# Side-chain swaps in a minibinder against UspA

A lone tyrosine, the only one in this sequence of the universal stress protein UspA, sits on an arginine-rich helix at a site that also includes a hydrophobic strand and an acidic C-terminal helix. A 79-residue minibinder against this site was varied one mutant at a time, each compared with the baseline, the best design up to that point. All structures and binding effects came from computational prediction, and none was measured in a laboratory.

Target sequence: MSVRKFLVIADDSAEFQAALRYACRRARSTGGHVALLRVIEPAVFEHWSGVREEMERQERAEAEALLQKLAEQVMQETGQPPEFLIKHAENTKSAIRSVVANDPNIKILVLAASAGGKGPGPLVSSIAKDGVNWGARKLPVTVVPGDLTDEEIADLA

Starting binder: NNVGLFFKIGGKSVLIIVPYKKEGEEDPDGLNADELLALAQEALADLSDRVKPEQIQAFVDSARSGKSKEFSIELPPEQ

Folding the sequences together gives this model.
């Protein structure tokens, strides 16, 4: 029996928590695991020359701190620690493609659509427009409403 | 290309996006019906225990026919 991993993209948005809680609920119910992906994009400020190395160190430290805080939540919600994936990539889709290509146990990607009335968010919009293309590996994407409550997650899951 | 499956529960919708035939893909065959069914079943098991196999089969059949790229399943409220 293969281990099922739910991939969730870690950021600080409100809708991320809906995706994480949904994934944790399903991981607990199926005996699966959560994998957290934090993407670090290239620096966008040229006037930061001379301090670039310090900014990169800070970005990694912030990613690690975020993942550690989320790991406590995942442990509480599933009884198991998550996997940490920190990827430097031009964009989130490129990072996802790389991670999925390198780990056959990642079975599903869970995203949350923004509920703020400005559309579902750039990643969800991009996938809806361009489709999912992870190379030779076909991977479904689950998009949950970003404003799901814990009660709704329990009823839906 | 891909197909979407909407699940509606209590006025909210969850979307599963399944790659059926990848745009610009060099995979000569894409997913066949059995592969799509298996992928949809796996994704639905990850979503909810409440979706039945016949609803999954109806989704696959409709996607294969090319009649629609979006499908909706209404789940009854839990009691």
């Amino acid at each position: 029996m293969s281990v099922r991993k739910f991939l969730v993209i870690a950021d600080d948005s409100a809708e991320f928590q809906a995706a994480l809680r949904y994934a944790c609920r399903r991981a607990r119910s199926t005996g699966g695991h959560v994998a957290l992906l934090r993407v670090i994009e290239p620096a966008v400020f040229e006037h930061w020359s001379g301090v670039r190395e310090e900014m990169e160190r800070q970005e990694r430290a912030e990613a690690e701190a975020l993942l550690q805080k989320l790991a406590e939540q995942v442990m509480q919600e599933t009884g198991q620690p998550p996997e940490f994936l920190i990827k430097h990539a031009e964009n989130t889709k490129s990072a996802i493609r790389s991670v999925v290509a390198n780990d056959p146990n990642i079975k599903i990607l869970v995203l949350a659509a923004s509920a703020g009335g400005k559309g579902p968010g750039p990643l969800v919009s991009s996938i809806a427009k361009d489709g999912v293309n992870w190379g030779a590996r076909k991977l479904p994407v689950t998009v949950v409403p970003g404003d799901l409550t814990d009660e709704e997650i329990a009823d839906l899951a | 290309n891909n197909v979407g499956l909407f699940f509606k529960i209590g006025g909210k919708s969850v979307l599963i996006i399944v790659p059926y035939k990848k745009e610009g893909e060099e995979d000569p065959d894409g997913l066949n019906a059995d592969e799509l069914l298996a992928l949809a079943q796996e994704a639905l098991a990850d979503l909810s225990d409440r979706v039945k196999p016949e609803q999954i089969q109806a989704f696959v059949d409709s996607a294969r026919s090319g009649k629609s790229k979006e499908f909706s399943i209404e789940l009854p409220p839990e009691q």

In the starting model, Leu15 and Ile17 of the binder's second strand paired through their backbones with target Val143 and Val141. The binder's first helix and the following loop lay against target Pro140, Arg4 and Arg26.

## E23V+E25K

Binder Glu23 and Glu25 lay in a loop without lasting target contact. If E23V+E25K was introduced, binding was predicted to weaken, so the baseline stood. The mutant could not be placed reliably on the target, and the contacts did not explain why.

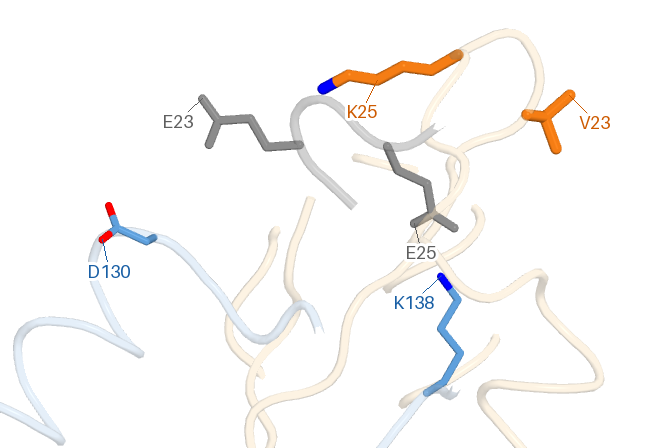
E23V+E25K laid onto the earlier design's pose, with old side chains in gray, new ones in orange, and target Asp130 and Lys138 in blue. Each close-up shows one of several predicted models, with close polar atoms joined by dashes; some don't hold up in repeat predictions, and the text doesn't count them.

## E78K

Glu78, in the binder's tail, rested against the similarly charged target Asp155. The E78K mutant had a predicted affinity similar to the baseline's and was not kept. Lys78 still touched Asp155 and hydrogen-bonded to the backbone of target Ala154, but lay near target Arg25, perhaps trading one repulsion for another.

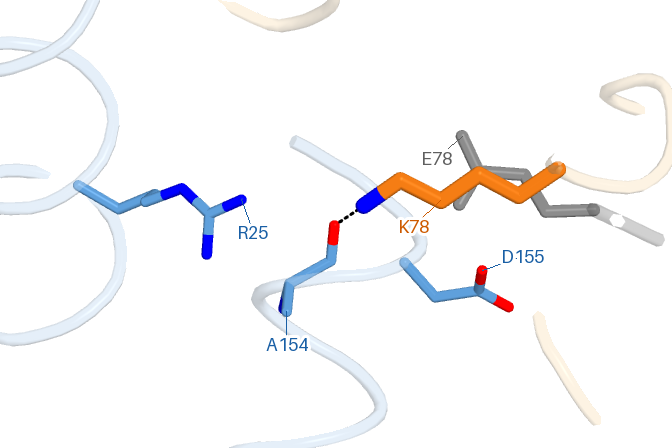
E78K beside target Arg25, Ala154 and Asp155.

## I9A

Ile9, on the binder's first strand, leaned on target Leu156. On this prediction, I9A would make binding far stronger, and it became the baseline. Ala9 met both Asp155 and Leu156 of the target, while binder Ile16 and Ile17 gained contact with target Thr142 and Val132, although binder Glu42 lost its salt bridge to target Arg4. Trimming a branched side chain to a methyl group probably let the sheet settle closer.

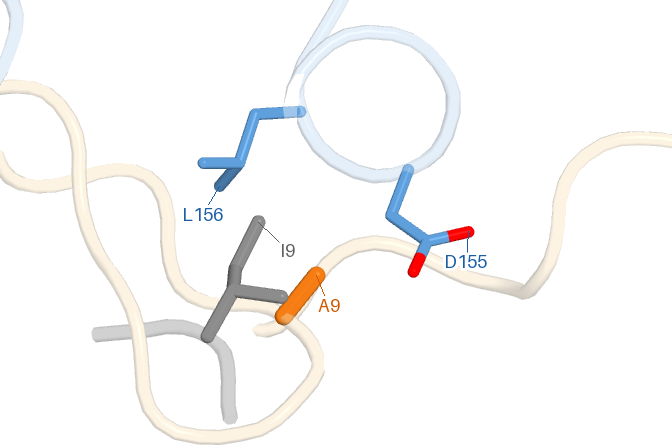
I9A beside target Asp155 and Leu156.

## V14W+P19V

On the binder's second strand, Val14 nestled among target Tyr22, Val144 and Leu156, and Pro19 touched target Val132 and Lys138. The V14W+P19V mutant was dropped, as it was predicted to bind far worse. No dependable bound arrangement emerged. Tryptophan may have overfilled a space suited to valine, but the loss of proline's rigidity could also have contributed.

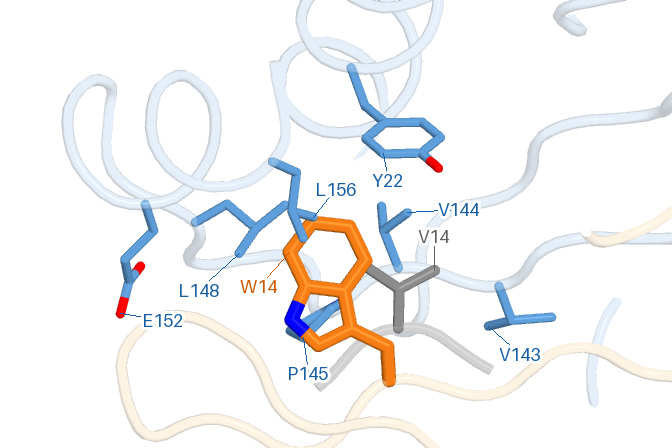
V14W among target residues including Tyr22, Val144 and Leu156.

## K8R

Lys8, on the binder's first strand, only grazed target Leu156. Modelling suggested that K8R might leave the binder about as potent as the baseline, which was retained. Arg8 was equally peripheral, as might be expected of another long, positive side chain, though binder Lys12 lost its salt bridge to target Glu152.

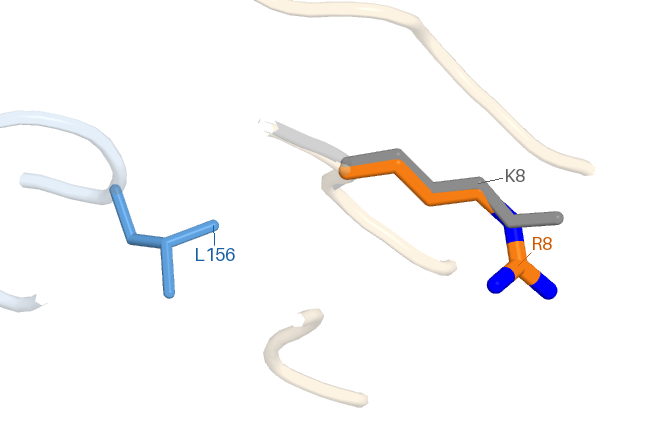
K8R near target Leu156.

## L15W

Binder Leu15 held target Val143 through backbone hydrogen bonding. If L15W was introduced, binding was expected to stay about the same, and the swap was set aside. Trp15 preserved the pairing and added packing against target Ala128 and Val143. The position seemed to contribute mainly through its backbone, with room for a large side chain but little reward.

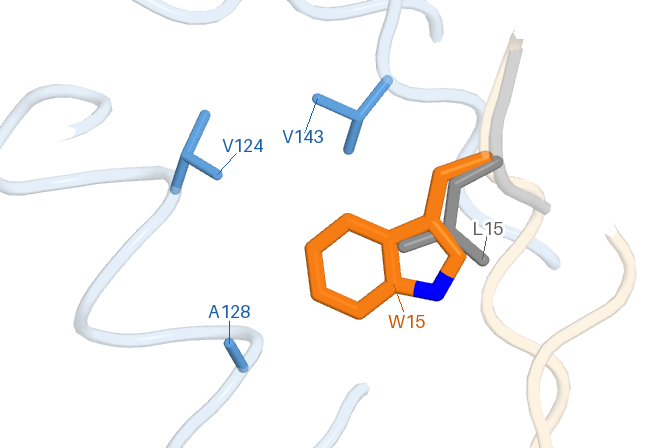
L15W with target Val124, Ala128 and Val143.

## D29G

Binder loop residue Asp29 hydrogen-bonded to target Asn133 and Lys138, also forming a salt bridge with the latter. For D29G, computed affinity was similar to that of the baseline, which remained in place. Gly29 scarcely reached either partner. Polar bonds on a loop compete with water, so these may have been worth little.

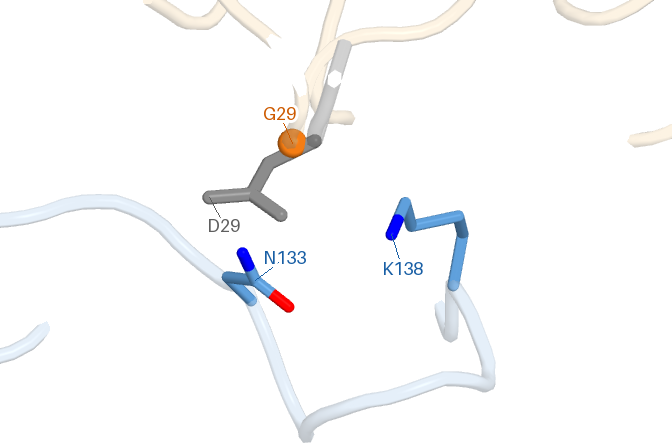
D29G near target Asn133 and Lys138.

## P28E+E78K

Binder loop residue Pro28 brushed target Lys138, while binder Glu78 now formed a salt bridge with target Arg25 and touched target Ala154. On this prediction, P28E+E78K would make binding little different, and neither swap was carried forward. Glu28 stayed marginal, and Lys78 put a positive charge near Arg25. The contacts did not explain why that reversal cost so little.

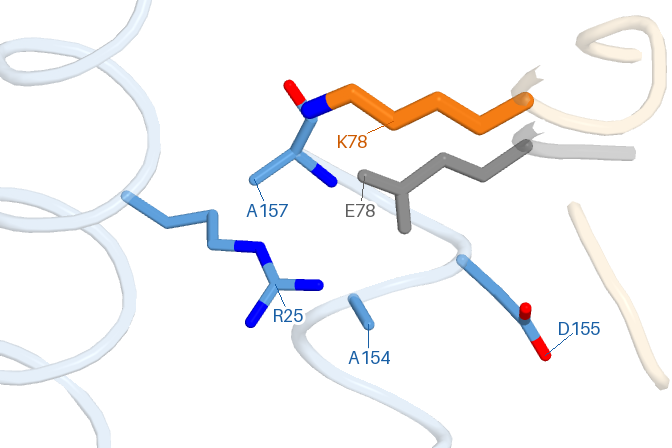
E78K with target Arg25, Ala154, Asp155 and Ala157.

## S13V

Ser13, on the binder's second strand, made only glancing contact with target Pro145 and Leu156. The S13V mutant was discarded, with far worse predicted binding. It had no reliable placement on the target. Serine's sparse contacts gave little explanation, though a small or polar residue may be needed so near the strand pairing.

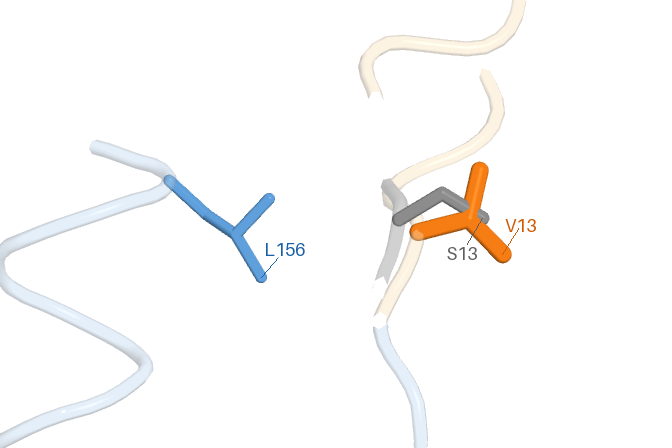
S13V near target Leu156.

## S13L

The same binder serine, at the fringe of target Pro145 and Leu156, was next swapped for leucine. The prediction indicated that S13L might render the binder far less potent, and the baseline held. Again no trustworthy complex formed in the model. Because leucine lacks valine's branch next to the backbone, added bulk or loss of the hydroxyl was a likelier shared cause than that branching.

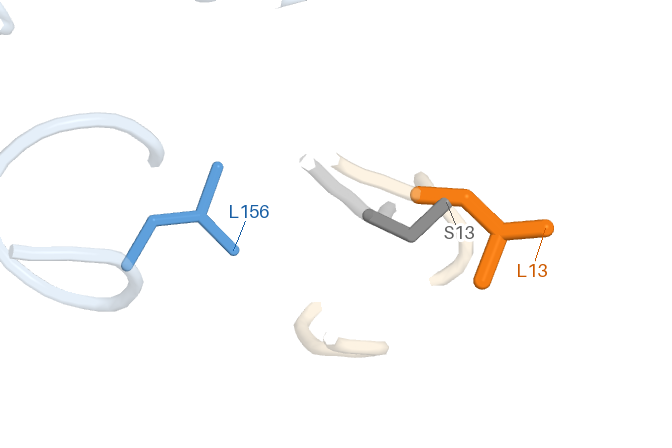
S13L near target Leu156.

## A9Y+I16T

Binder Ala9 sat against target Asp155 and Leu156, and binder Ile16 against target Thr142. If A9Y+I16T was introduced, binding was predicted to weaken, so both swaps were left behind. Tyr9 touched only Asp155, and Thr16 hydrogen-bonded to Thr142. The result fitted a preference for a small residue at binder position 9, although the threonine could not be cleared of blame.

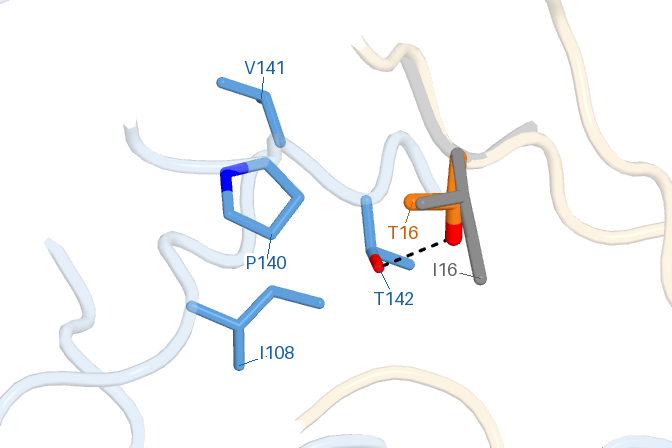
I16T with target Ile108, Pro140, Val141 and Thr142.

## L15F+A43G

Binder Leu15 paired with target Val143, while Ala43 in the binder's first helix touched target Pro140 and made backbone hydrogen bonds to target Arg4 and Arg26. The L15F+A43G mutant had lower predicted affinity than the baseline and was rejected. Phe15 kept the pairing, but Gly43 merely skimmed target Ile108. Since position 15 had tolerated tryptophan, suspicion fell on glycine, which removes a methyl group and tends to loosen helices, though it was not tested alone.

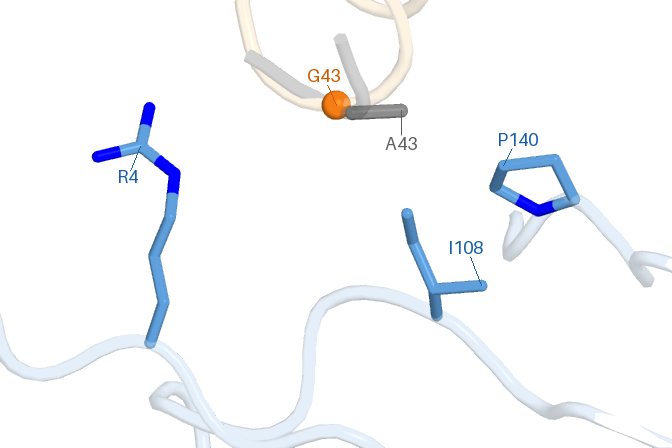
A43G with target Arg4, Ile108 and Pro140.

## G10K+E78K

Gly10, in the turn between the binder's first two strands, had no stable target contact, and binder Glu78 was salt-bridged to target Arg25. On this prediction, G10K+E78K would make binding stronger, and the pair entered the baseline. Lys10 lay against target Asp155 and formed a salt bridge with it, while Lys78 hydrogen-bonded to the backbone of target Ala154 despite the nearby Arg25. Positive charge plausibly suited the acidic end of this target helix. The earlier neutral results with E78K pointed toward Lys10, without excluding a joint effect.

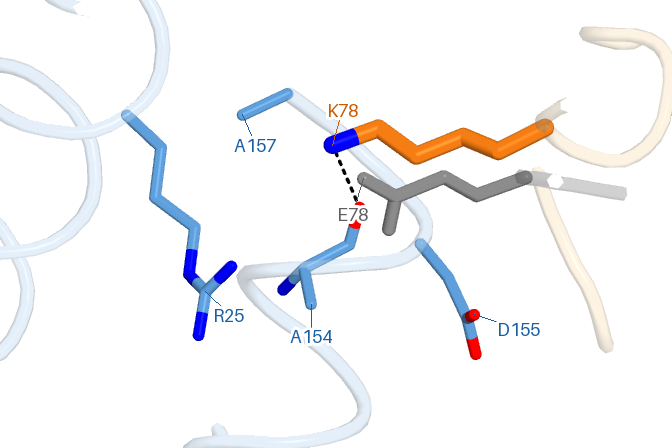
E78K alongside target Arg25, Ala154, Asp155 and Ala157.

## V18F

Val18, on the binder's second strand, hardly reached target Pro140. The V18F mutant was a keeper, predicted to bind better, and became the baseline. Phe18 rested on Pro140, although binder Ala43 lost its contact with that proline. The aromatic ring probably spanned a gap that valine could not, offering the flat face against which proline rings often stack.

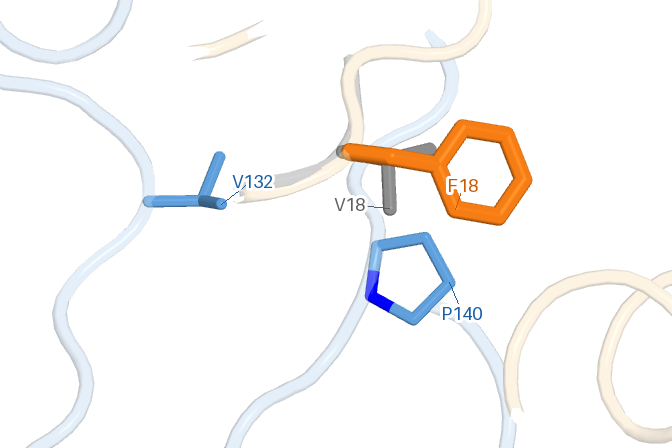
V18F with target Val132 and Pro140.

## L47Y+R50M

In the loop after the binder's first helix, Leu47 lay along target Arg26, and Arg50 hydrogen-bonded to the backbone of target Asp155. As modelled, L47Y+R50M might render the binder less potent, and it was not adopted. Tyr47 kept the Arg26 contact and hydrogen-bonded to target Tyr22, while Met50 touched target Ala157. Binder Ala43 and Asp46, however, lost a hydrogen bond and a salt bridge, respectively, to Arg26. That rearrangement or the missing Arg50 bond may have outweighed the gains.

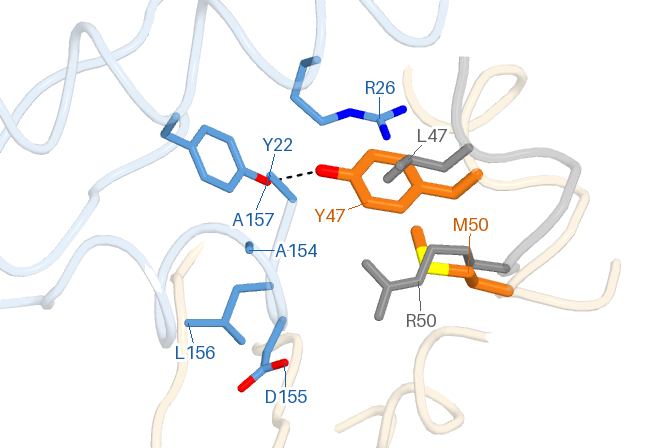
L47Y+R50M with target Tyr22, Arg26 and Ala154 through Ala157.

## D29N

Binder Asp29 still made its hydrogen bond to target Asn133 and its salt bridge to target Lys138. If D29N was introduced, binding was expected to stay about the same, leaving the baseline unchanged. Asn29 touched Asn133 but made neither bond. As with glycine, the charge appeared dispensable.

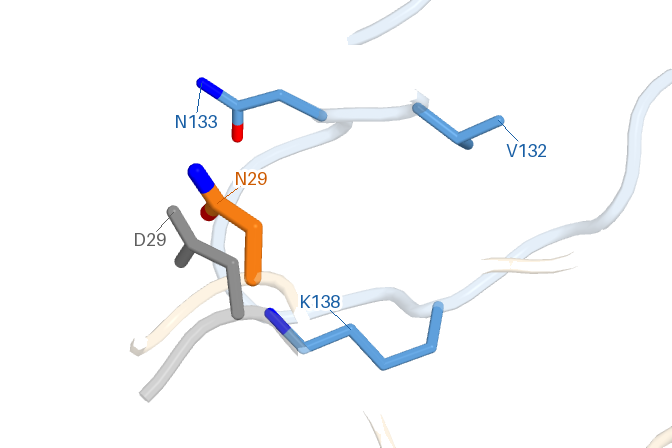
D29N with target Val132, Asn133 and Lys138.

## I16V+L47E

Binder Ile16 and Leu47 contacted target Thr142 and Arg26, respectively. Against the baseline, the computed affinity of I16V+L47E was similar, and the pair was passed over. Both contacts survived, and Glu47 added a salt bridge to Arg26. Valine probably stood in adequately for isoleucine, while an arginine already paired with binder Asp46 may have gained little from another acid.

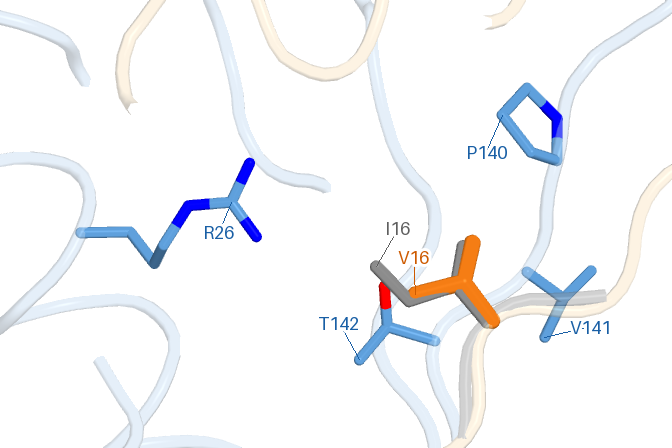
I16V with target residues including Pro140, Val141 and Thr142.

## N2Y

Asn2, at the start of the binder's first strand, lay just within reach of target Ile127, Ala128 and Gly131. On this prediction, N2Y would make no real difference to binding, so the baseline kept asparagine. Tyr2 settled against Ala128, a contact perhaps too exposed to matter.

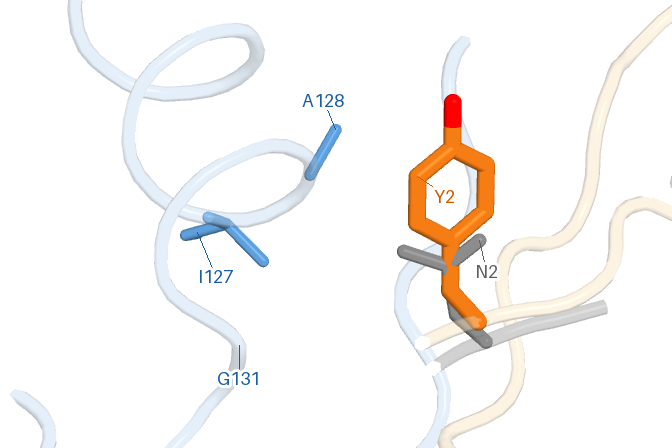
N2Y near target Ile127, Ala128 and Gly131.

## F7L+L31V

Phe7, on the binder's first strand, lightly touched target Tyr22 and Leu156, and binder loop residue Leu31 leaned on target Lys138. The F7L+L31V mutant was kept as the new baseline, with better predicted binding. Both smaller residues made much the same contacts as before. Elsewhere, binder Ile17 reached target Ile127, binder Leu39 shifted from target Pro140 to Lys138, and binder Glu42 moved its salt bridge from target Lys107 to Arg4. The binder may have reseated subtly, but neither swap could be credited alone.

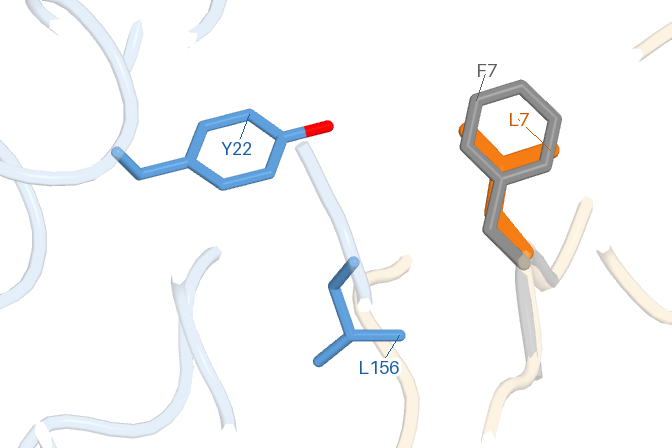
F7L near target Tyr22 and Leu156.

## F7L+I9A+G10K+V18F+L31V+E78K

The best design overall carried these six swaps and was predicted to bind far better than the starting binder, with a confidently modelled interface.

Final binder: NNVGLFLKAKGKSVLIIFPYKKEGEEDPDGVNADELLALAQEALADLSDRVKPEQIQAFVDSARSGKSKEFSIELPPKQ

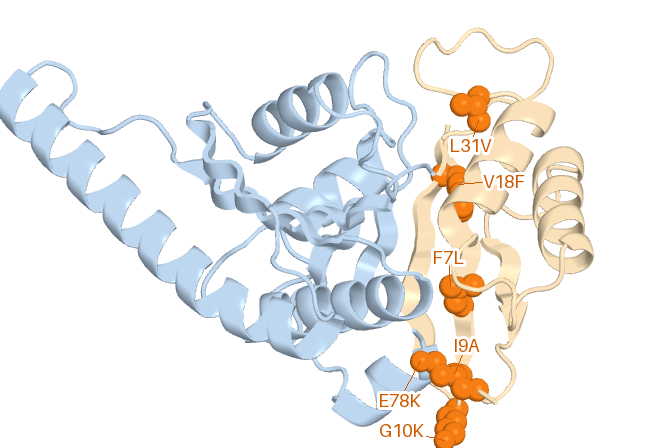
The final complex, with the target in pale blue, the binder in pale orange and side chains that differ from the start as orange spheres.

The predictions favored an interface built on the binder's second strand, with the backbones of positions 15 and 17 paired to target Val143 and Val141. Hydrophobic binder side chains surrounded that pairing: Val14 among target Tyr22, Val144 and Leu156, isoleucine or valine at 16 on target Thr142, Ile17 against target Ile127 and Val132, and an aromatic ring at 18 on target Pro140.

Facing the target's acidic C-terminal helix, the preferred binder had a small alanine at 9, with lysines at 10 and 78 as a pair. Facing target Arg4 and Arg26, it retained the acids Glu42 and Asp46, with Ala43 between them. Smaller aliphatic residues at binder positions 7 and 31 were favored together, whereas extra bulk at 2 or 15 and the charge at 29 mattered little.

The predictions argued most strongly against replacing binder Ser13 with a larger hydrophobic residue, and against V14W+P19V. They also disfavored A9Y+I16T, L15F+A43G, L47Y+R50M and E23V+E25K, each as a pair. The last of these, like the serine swaps, suggested that a residue with little target contact is not necessarily free to change.